# Side-chain swaps in a minibinder against a Bacteroidales tetratricopeptide repeat protein

The starting design was a 64-residue, three-helix minibinder modelled across a largely helical surface of its target, a tetratricopeptide repeat protein from Bacteroidales. All structures and binding effects were computed, not measured.

Target sequence: MRVNVEDFFAKYGSKEYRNGLYIPEDIWAMRNECFFSGAVEMEVPDNIVDTIESNKLNQERRDAEYNNISTHRVAGMEHEGNGDIDEAIIEYAESIRLGENAENDMFHAFGYSYTRIIVLLDKVKRYTEEIDYIEALLNHSMNEPERDKYVARLEKTKVKLEKQSKNGRV

Starting binder: MSAFSLEQLQDRPSIIKFMKDVIEQIDFLQKTIEDNPGGDDLEDDIDLLEDVIEDFAELVELLS

The two are predicted to dock like this:
């Protein structure tokens, strides 16, 4: 389809479209060609408007998922800082549940919640739950030193659980 | 090098948003370490603080 260059970039380069974030790179290259040739119109893919609107909607969905996860992570941090350990565990667990069920890869939003819930569960001696979270965390991509750290913790926590079961602790 | 993959962060607004959260995580961990210097989990908290600082450094690289 043919479009007016100035009108196209005034709309899709506006603040509403995050200053052109949703415009494909090859369309930006066409703008530069039109500037140097003096062309006032350019030929763009017929689906370009649908592509830009889809990119915008996808980013809005990612933002919404991030914010939902982050709300519970922050609540967990606030409870932990206040010494409300049971409440912190509940909020960190909700952050993780929302993140694991998200449509998009949101791990950066809830990875911290994993690290804190594991420490808190160990502190209150809820070793079965701690083991479950360590195993779930190990399903995510991480560097080798970090993986080795959680594999070692997993084995140590299994020993703690066995000792707890033999002693009949409550 | 960050502990966990950050490949999902492809745009500056998302990177900046996560950087704000990482700053908060650093501040929280620093306070936790200060408030409990003899705690059983001190080593874990220091290791996690190092990891979060490395995340921040990688995020700065992604913006450059």
């Amino acid at each position: 389809m043919r479009v007016n260059v100035e009108d196209f970039f005034a709309k899709y380069g506006s603040k509403e479209y995050r200053n052109g974030l949703y415009i494909p790179e090859d369309i930006w290259a066409m703008r530069n060609e039109c500037f140097f040739s003096g062309a006032v119109e350019m030929e763009v893919p017929d689906n370009i408007v649908d592509t830009i609107e889809s990119n915008k909607l996808n980013q809005e969905r990612r933002d919404a998922e991030y914010n939902n996860i982050s709300t519970h992570r922050v609540a967990g941090m606030e409870h932990e800082g206040n010494g409300d350990i049971d409440e912190a565990i509940i909020e960190y667990a909700e952050s993780i549940r929302l993140g694991e069920n998200a449509e998009n890869d949101m791990f950066h939003a809830f990875g911290y919640s994993y690290t804190r819930i594991i420490v808190l569960l160990d502190k209150v001696k809820r070793y079965t739950e701690e083991i479950d979270y360590i195993e779930a965390l190990l399903n995510h991509s991480m560097n080798e030193p970090e993986r080795d750290k959680y594999v070692a913790r997993l084995e140590k926590t299994k020993v703690k659980l066995e000792k707890q079961s033999k002693n009949g602790r409550v | 090098m960050s502990a966990f993959s950050l490949e999902q962060l492809q745009d500056r607004p998302s990177i900046i948003k996560f950087m704000k959260d990482v700053i908060e995580q650093i501040d929280f961990l620093q306070k936790t370490i200060e408030d409990n210097p003899g705690g059983d989990d001190l080593e874990d908290d220091i290791d996690l603080l190092e990891d979060v600082i490395e995340d921040f450094a990688e995020l700065v690289e992604l913006l450059s």

The binder's N-terminus and helix 1 lay against target F107, H108 and the loop around N143. Helix 2 ran along target Y66, R73, M77 and Y112, while aspartates in helix 3 paired with target R116, K149 and R153. Below, residues belong to the binder unless labelled as the target's.

## Step 1

S2Y changed a residue whose backbone hydrogen-bonded to target N143, and P13E one that grazed target R18. Further along helix 2, Q25L replaced a contact with target Y112, and F28N a ring resting on target M77 and E80.

The variant ranked far worse than the start and could not be placed reliably. Small, polar asparagine may cover a methionine poorly, although no swap was isolated.

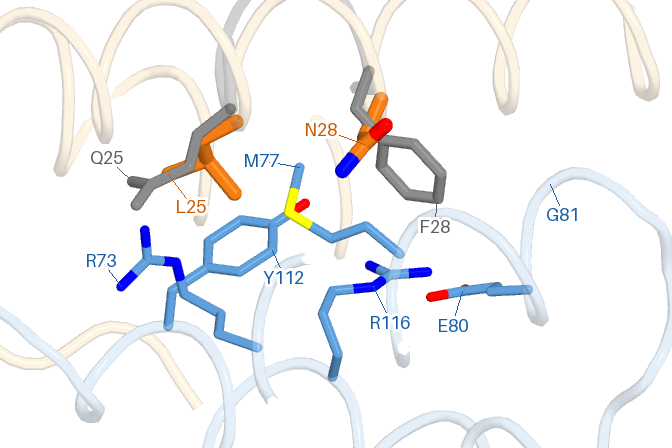
F28N and Q25L overlaid on the earlier pose, with old side chains gray, new ones orange, and target residues, including M77, E80 and Y112, blue. These views use one predicted model apiece and draw its polar contacts as dashes; the discussion ignores those that don't recur across predictions.

## Step 2

D11E lengthened a loop residue touching target L21, and F18M removed a helix 2 ring from target H108. In helix 3, D47E and D51N changed acids that respectively brushed and salt-bridged target K149.

These swaps were predicted to diminish binding sharply, leaving the pose uncertain. Losing aromatic packing against the histidine may have contributed.

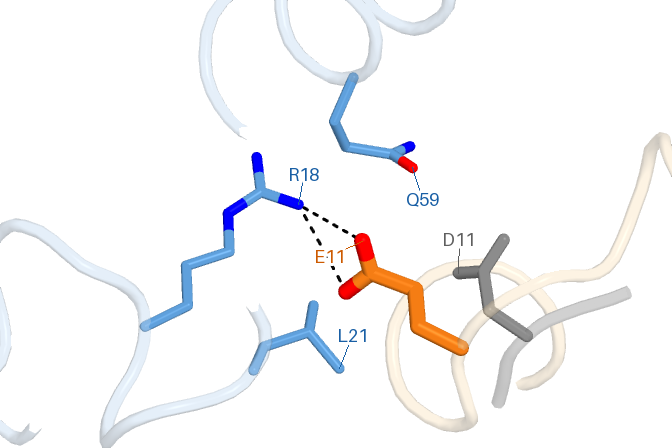
D11E beside target R18, L21 and Q59.

## Step 3

S2H and S5Q altered residues beside target N143 and S141, respectively. F18L replaced the ring on target H108, and T32W enlarged a helix 2 residue with no regular partner.

The result was far inferior by the score, with no dependable pose. Leucine, like methionine, is hydrophobic but lacks a flat face, so shape may matter at position 18.

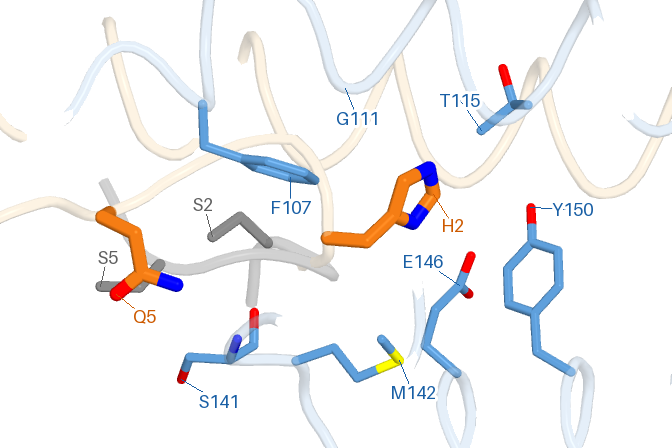
S2H and S5Q overlaid on the earlier pose near target F107, S141 and E146.

## Step 4

D11N neutralized the residue on target L21, and G39S changed a loop glycine without lasting contacts. D51S removed an acid that paired with target K149 but also lay near the like-charged target E146.

The variant ranked worse. The binder shifted: N11 hydrogen-bonded to target R62, neither serine found a partner, and M1 reached target G111 and E146. Meanwhile, A3 lost target N143 and E146, and F4 left target F107. These losses may have outweighed the gains.

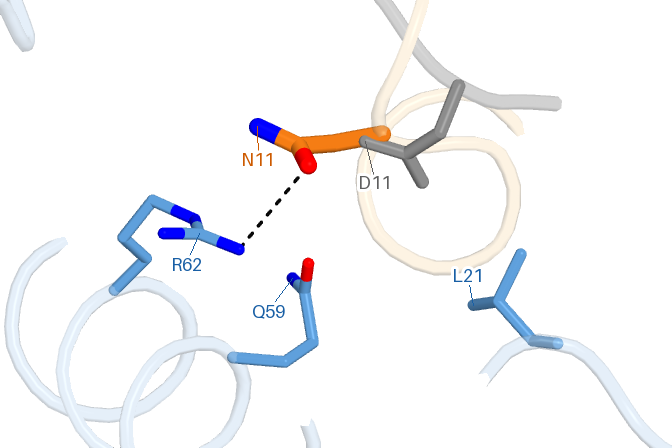
D11N with target L21, Q59 and R62.

## Step 5

Q8R replaced a helix 1 glutamine that touched target D105 and hydrogen-bonded to target H108, while F18E put an acid beside that histidine. D41E and D47E lengthened acids near target V119 and K149, respectively.

The combination was computed to be highly unfavorable, and its placement was unresolved. Changing two partners of target H108 at once plausibly disrupted that patch.

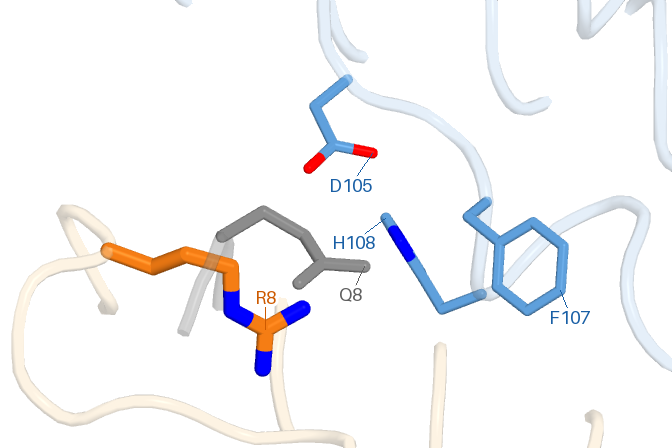
Q8R overlaid on the earlier pose beside target D105, F107 and H108.

## Step 6

K17Y replaced a helix 2 lysine that lay along target Y66 and hydrogen-bonded to target N67. F28N removed the ring on target M77, and D45G the salt bridge to target R116.

Predicted binding fell steeply, and no credible pose emerged. Besides sacrificing those contacts, the set introduced a glycine that may have loosened helix 3.

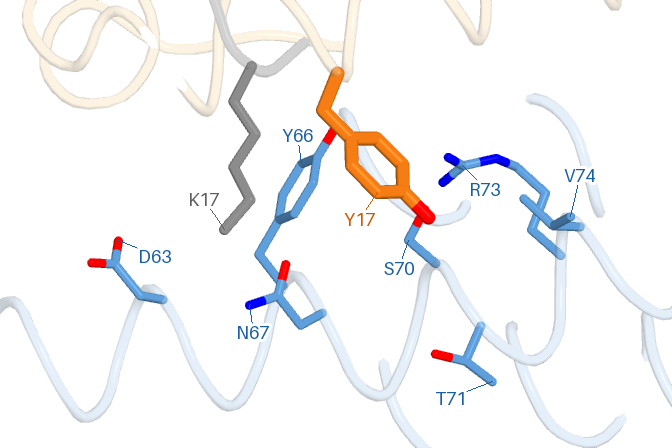
K17Y among target D63, Y66, N67 and S70.

## Step 7

F18S shrank the side chain on target H108, L29M altered helix 2 packing against target Y112, and D41L made the loop contact with target V119 hydrophobic.

This design ranked far worse, with contacts too uncertain to interpret. The shared outcome of all four F18 replacements suggested a role for the ring, although each had companions.

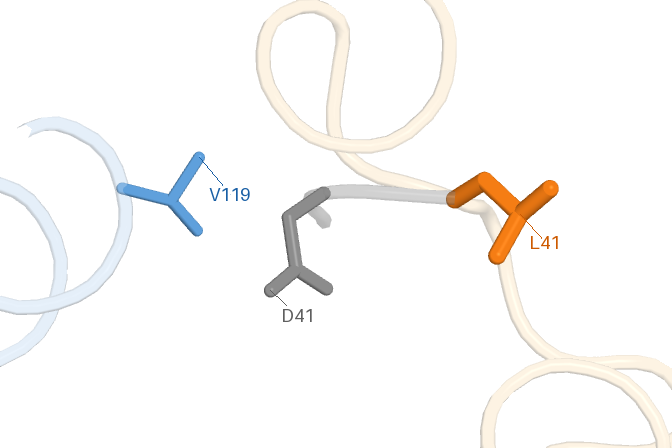
D41L overlaid on the earlier pose beside target V119.

## Step 8

In helix 1, A3L enlarged a residue against target N143 and E146, and F4M replaced a ring nestled among target F107, L137, M142 and E146. D27E changed a helix 2 acid without a steady partner.

By the score, the variant was much inferior, and it lacked a trustworthy pose. Crowding by the larger L3 was one possible cause.

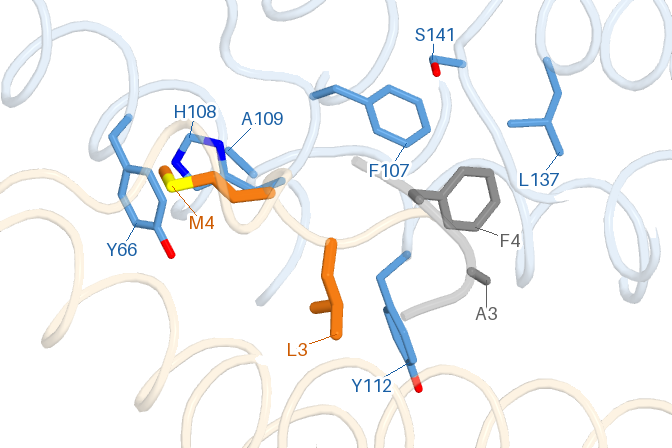
F4M and A3L overlaid on the earlier pose near target F107, H108 and L137.

## Step 9

M1Q changed a residue skimming target N143, and F4H made the ring on target F107 more polar. Q8Y and K17W put aromatics in place of hydrogen-bond partners of target H108 and N67, respectively.

The set was computed to be strongly unfavorable and gave no reliable placement. Rigid, bulky rings may have fitted poorly where flexible polar chains had been.

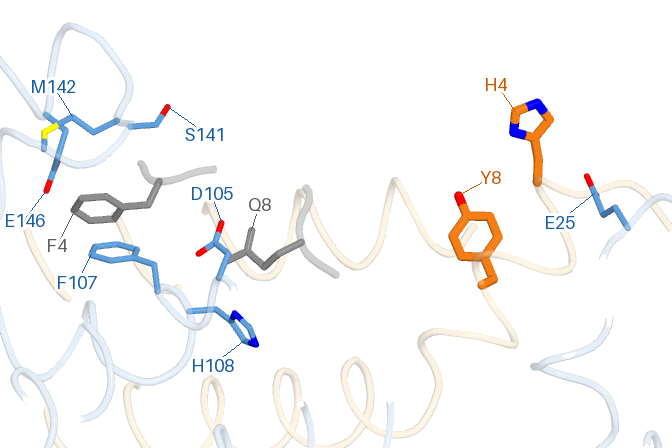
F4H and Q8Y overlaid on the earlier pose near target D105, F107 and H108.

## Step 10

L6F, Q8M and L9K changed residues around target H108, which L6 only grazed. D44S removed the helix 3 salt bridge to target R153.

The swaps were predicted to diminish binding greatly. In a shifted pose, F6 and M8 had no stable partners, while K9 and S44 made only glancing contacts. D11 gained a salt bridge to target R18, but D41 approached the like-charged target D122. Losing the histidine contacts and the D44 charge pair probably contributed.

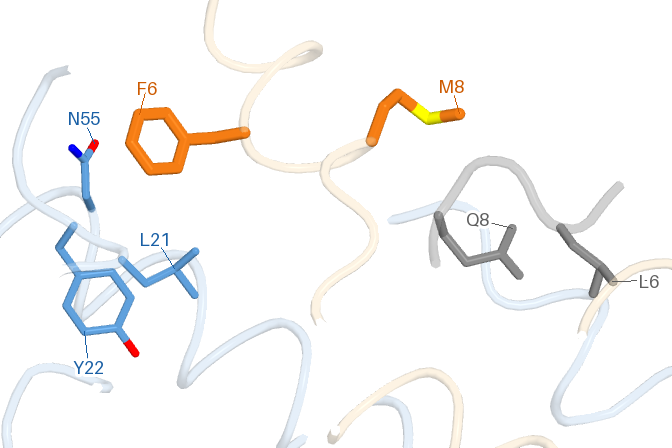
Q8M and L6F near target L21, Y22 and N55, with the old binder overlaid on the new pose.

## Step 11

F4H and L6R altered residues beside target F107 and H108. F28G stripped the side chain from target M77 and E80, and D44R reversed the charge facing target R153.

The design ranked far worse and had no convincing pose. Repulsion between arginines and lost F28 packing were both plausible causes.

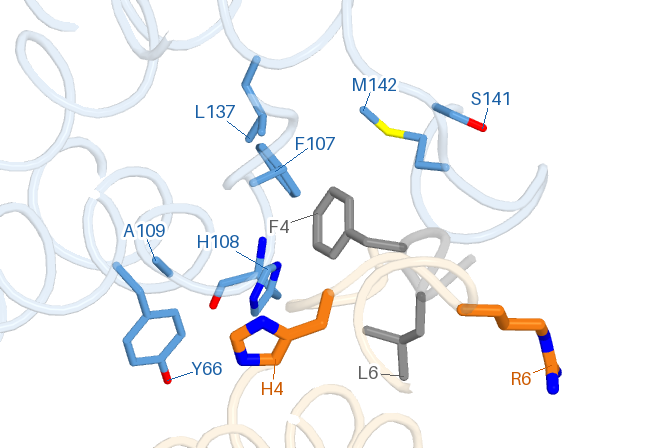
F4H and L6R overlaid on the earlier pose near target F107, H108 and M142.

## Step 12

F4Q replaced the ring against target F107 and L137. P13W and D41Y enlarged residues that respectively brushed target R18 and rested on target V119.

The outcome was markedly inferior by the score. Without a dependable pose, contacts could not explain it, and the start remained the current lead.

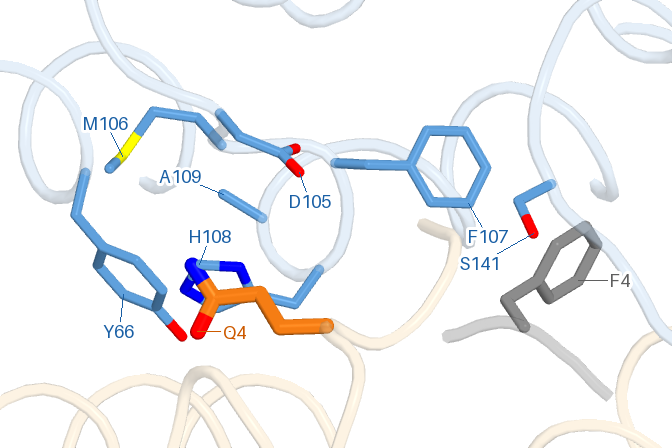
F4Q overlaid on the earlier pose near target F107, H108 and S141.

## Step 13

E7Q neutralized a helix 1 acid with no regular partner. L9I and L48I reshaped leucines lying against target H108 and T115, respectively.

This variant ranked better and became the current lead, carrying all three swaps forward. Both isoleucines kept the same partners and Q7 stayed free, so the contacts did not explain the gain. Subtly closer packing or reduced negative charge may have helped.

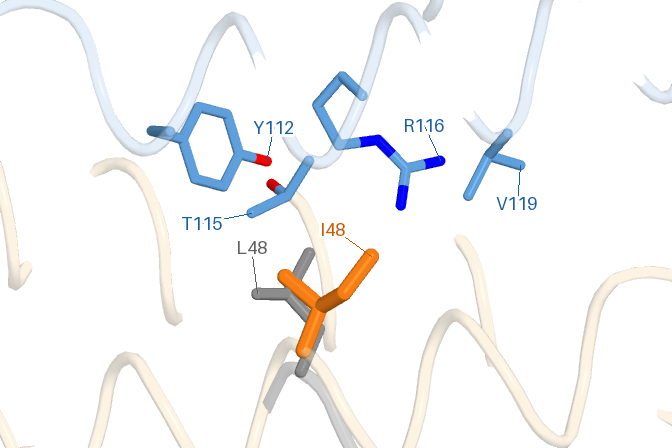
L48I among target Y112, T115, R116 and V119.

## Step 14

F4K replaced the ring on target F107 with a charged chain, and S5M enlarged a residue grazing target S141. S14E changed the helix 2 serine hydrogen-bonded to target Q59.

Against the new lead, the set was computed to be very unfavorable, with no settled pose. Glutamate may have been too long to preserve the serine's hydrogen bond.

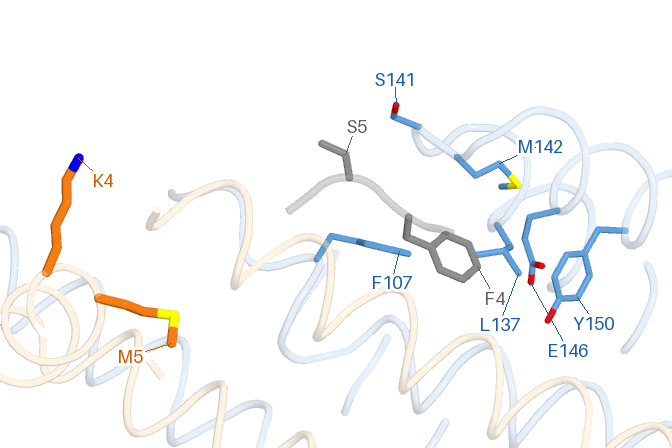
F4K and S5M overlaid on the earlier pose near target F107, S141 and E146.

## Step 15

S5Q changed a light contact with target S141, and D11A light contacts with target L21 and Q59. D21E lengthened the helix 2 acid that hydrogen-bonded to target Y66 and salt-bridged target R73.

The variant ranked far below the current lead. E21 kept both bonds and added one to target S70, yet A3 lost target N143 and E146, and F4 traded target F107 for target W28. The extra hydrogen bond apparently did not offset changes elsewhere.

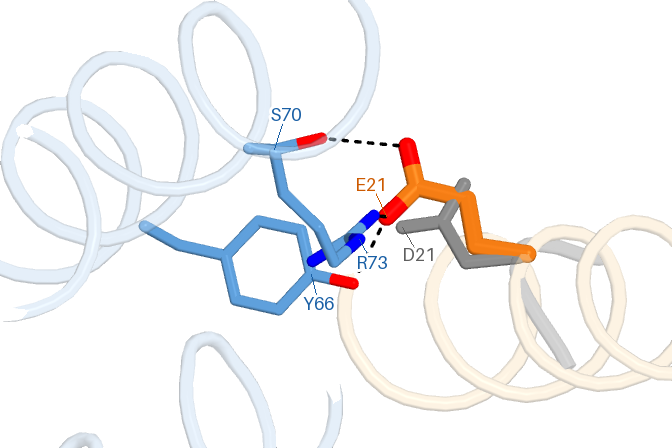
D21E with target Y66, S70 and R73.

## Step 16

F4K replaced the ring among target F107, L137, M142 and E146, and T32K charged a position without steady contacts. D11N neutralized the acid skimming target L21 and Q59, and D51S removed the one near target E146.

Together they were predicted to boost binding greatly, and all four were kept. K4 had no stable partner, but M1 now lay against target F107 and H108, its backbone hydrogen-bonded to target E146. A3 lost its contacts, and Q8 its hydrogen bond to target H108. N11 rested on target L21 and hydrogen-bonded to target Q59, S51 only brushed target E146, and K32 sat near the like-charged target R116.

M1 may have taken over the packing role of F4 while D51S relieved repulsion. No swap earned sole credit, and the earlier appearance of F4K, D11N and D51S in inferior designs suggested that context mattered.

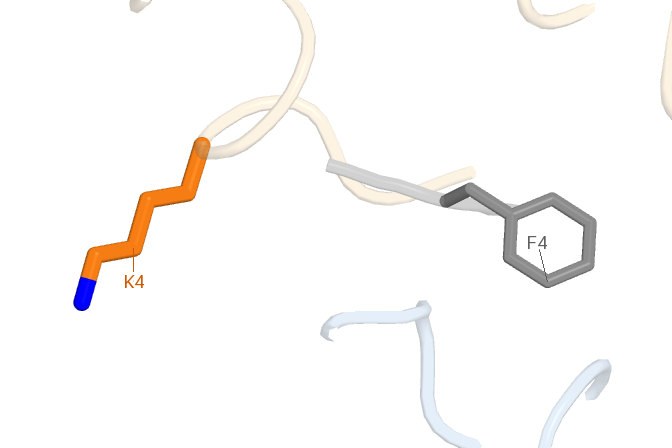
F4K with the old binder overlaid on the new pose and no target residue near enough to draw.

## What the target favors

The step 16 design was the best overall and ranked far better than the start, carrying F4K, E7Q, L9I, D11N, T32K, L48I and D51S in a confidently predicted interface.

Final binder: MSAKSLQQIQNRPSIIKFMKDVIEQIDFLQKKIEDNPGGDDLEDDIDILESVIEDFAELVELLS

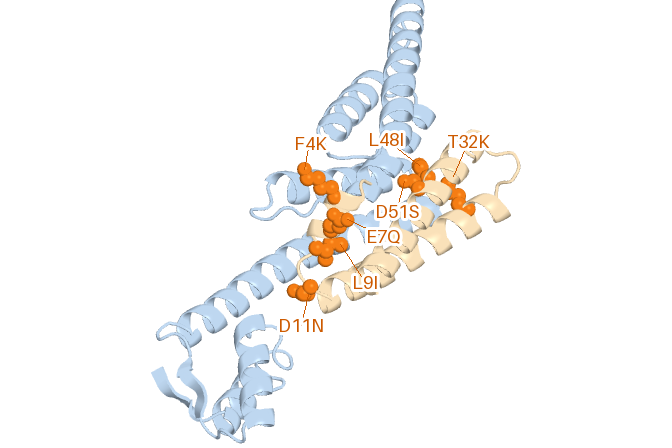
The final complex, with the target pale blue, the binder pale orange and side chains differing from the start as orange spheres.

The predictions favored a preserved helix 2 face: aromatic F18 against target Y66 and H108, aromatic F28 against target M77, K17 bonded to target N67, and the short acid D21 engaging target Y66 and R73. Hydrophobic L29, I48 and V52 covered target Y112 and T115, while acidic D44 and D45 paired with target R153 and R116, respectively.

They also favored hydrophobic cover for target F107 and H108, finally supplied by M1 and I9, neutral hydrogen-bonding residues at 11 and 14 for target Q59, and possibly an uncharged residue at 51. Combinations that removed the F18 or F28 rings, broke the D44 or D45 salt bridges, or put bulky aromatics at 17 were consistently disfavored. Because every swap came in a group, these preferences remain inferences.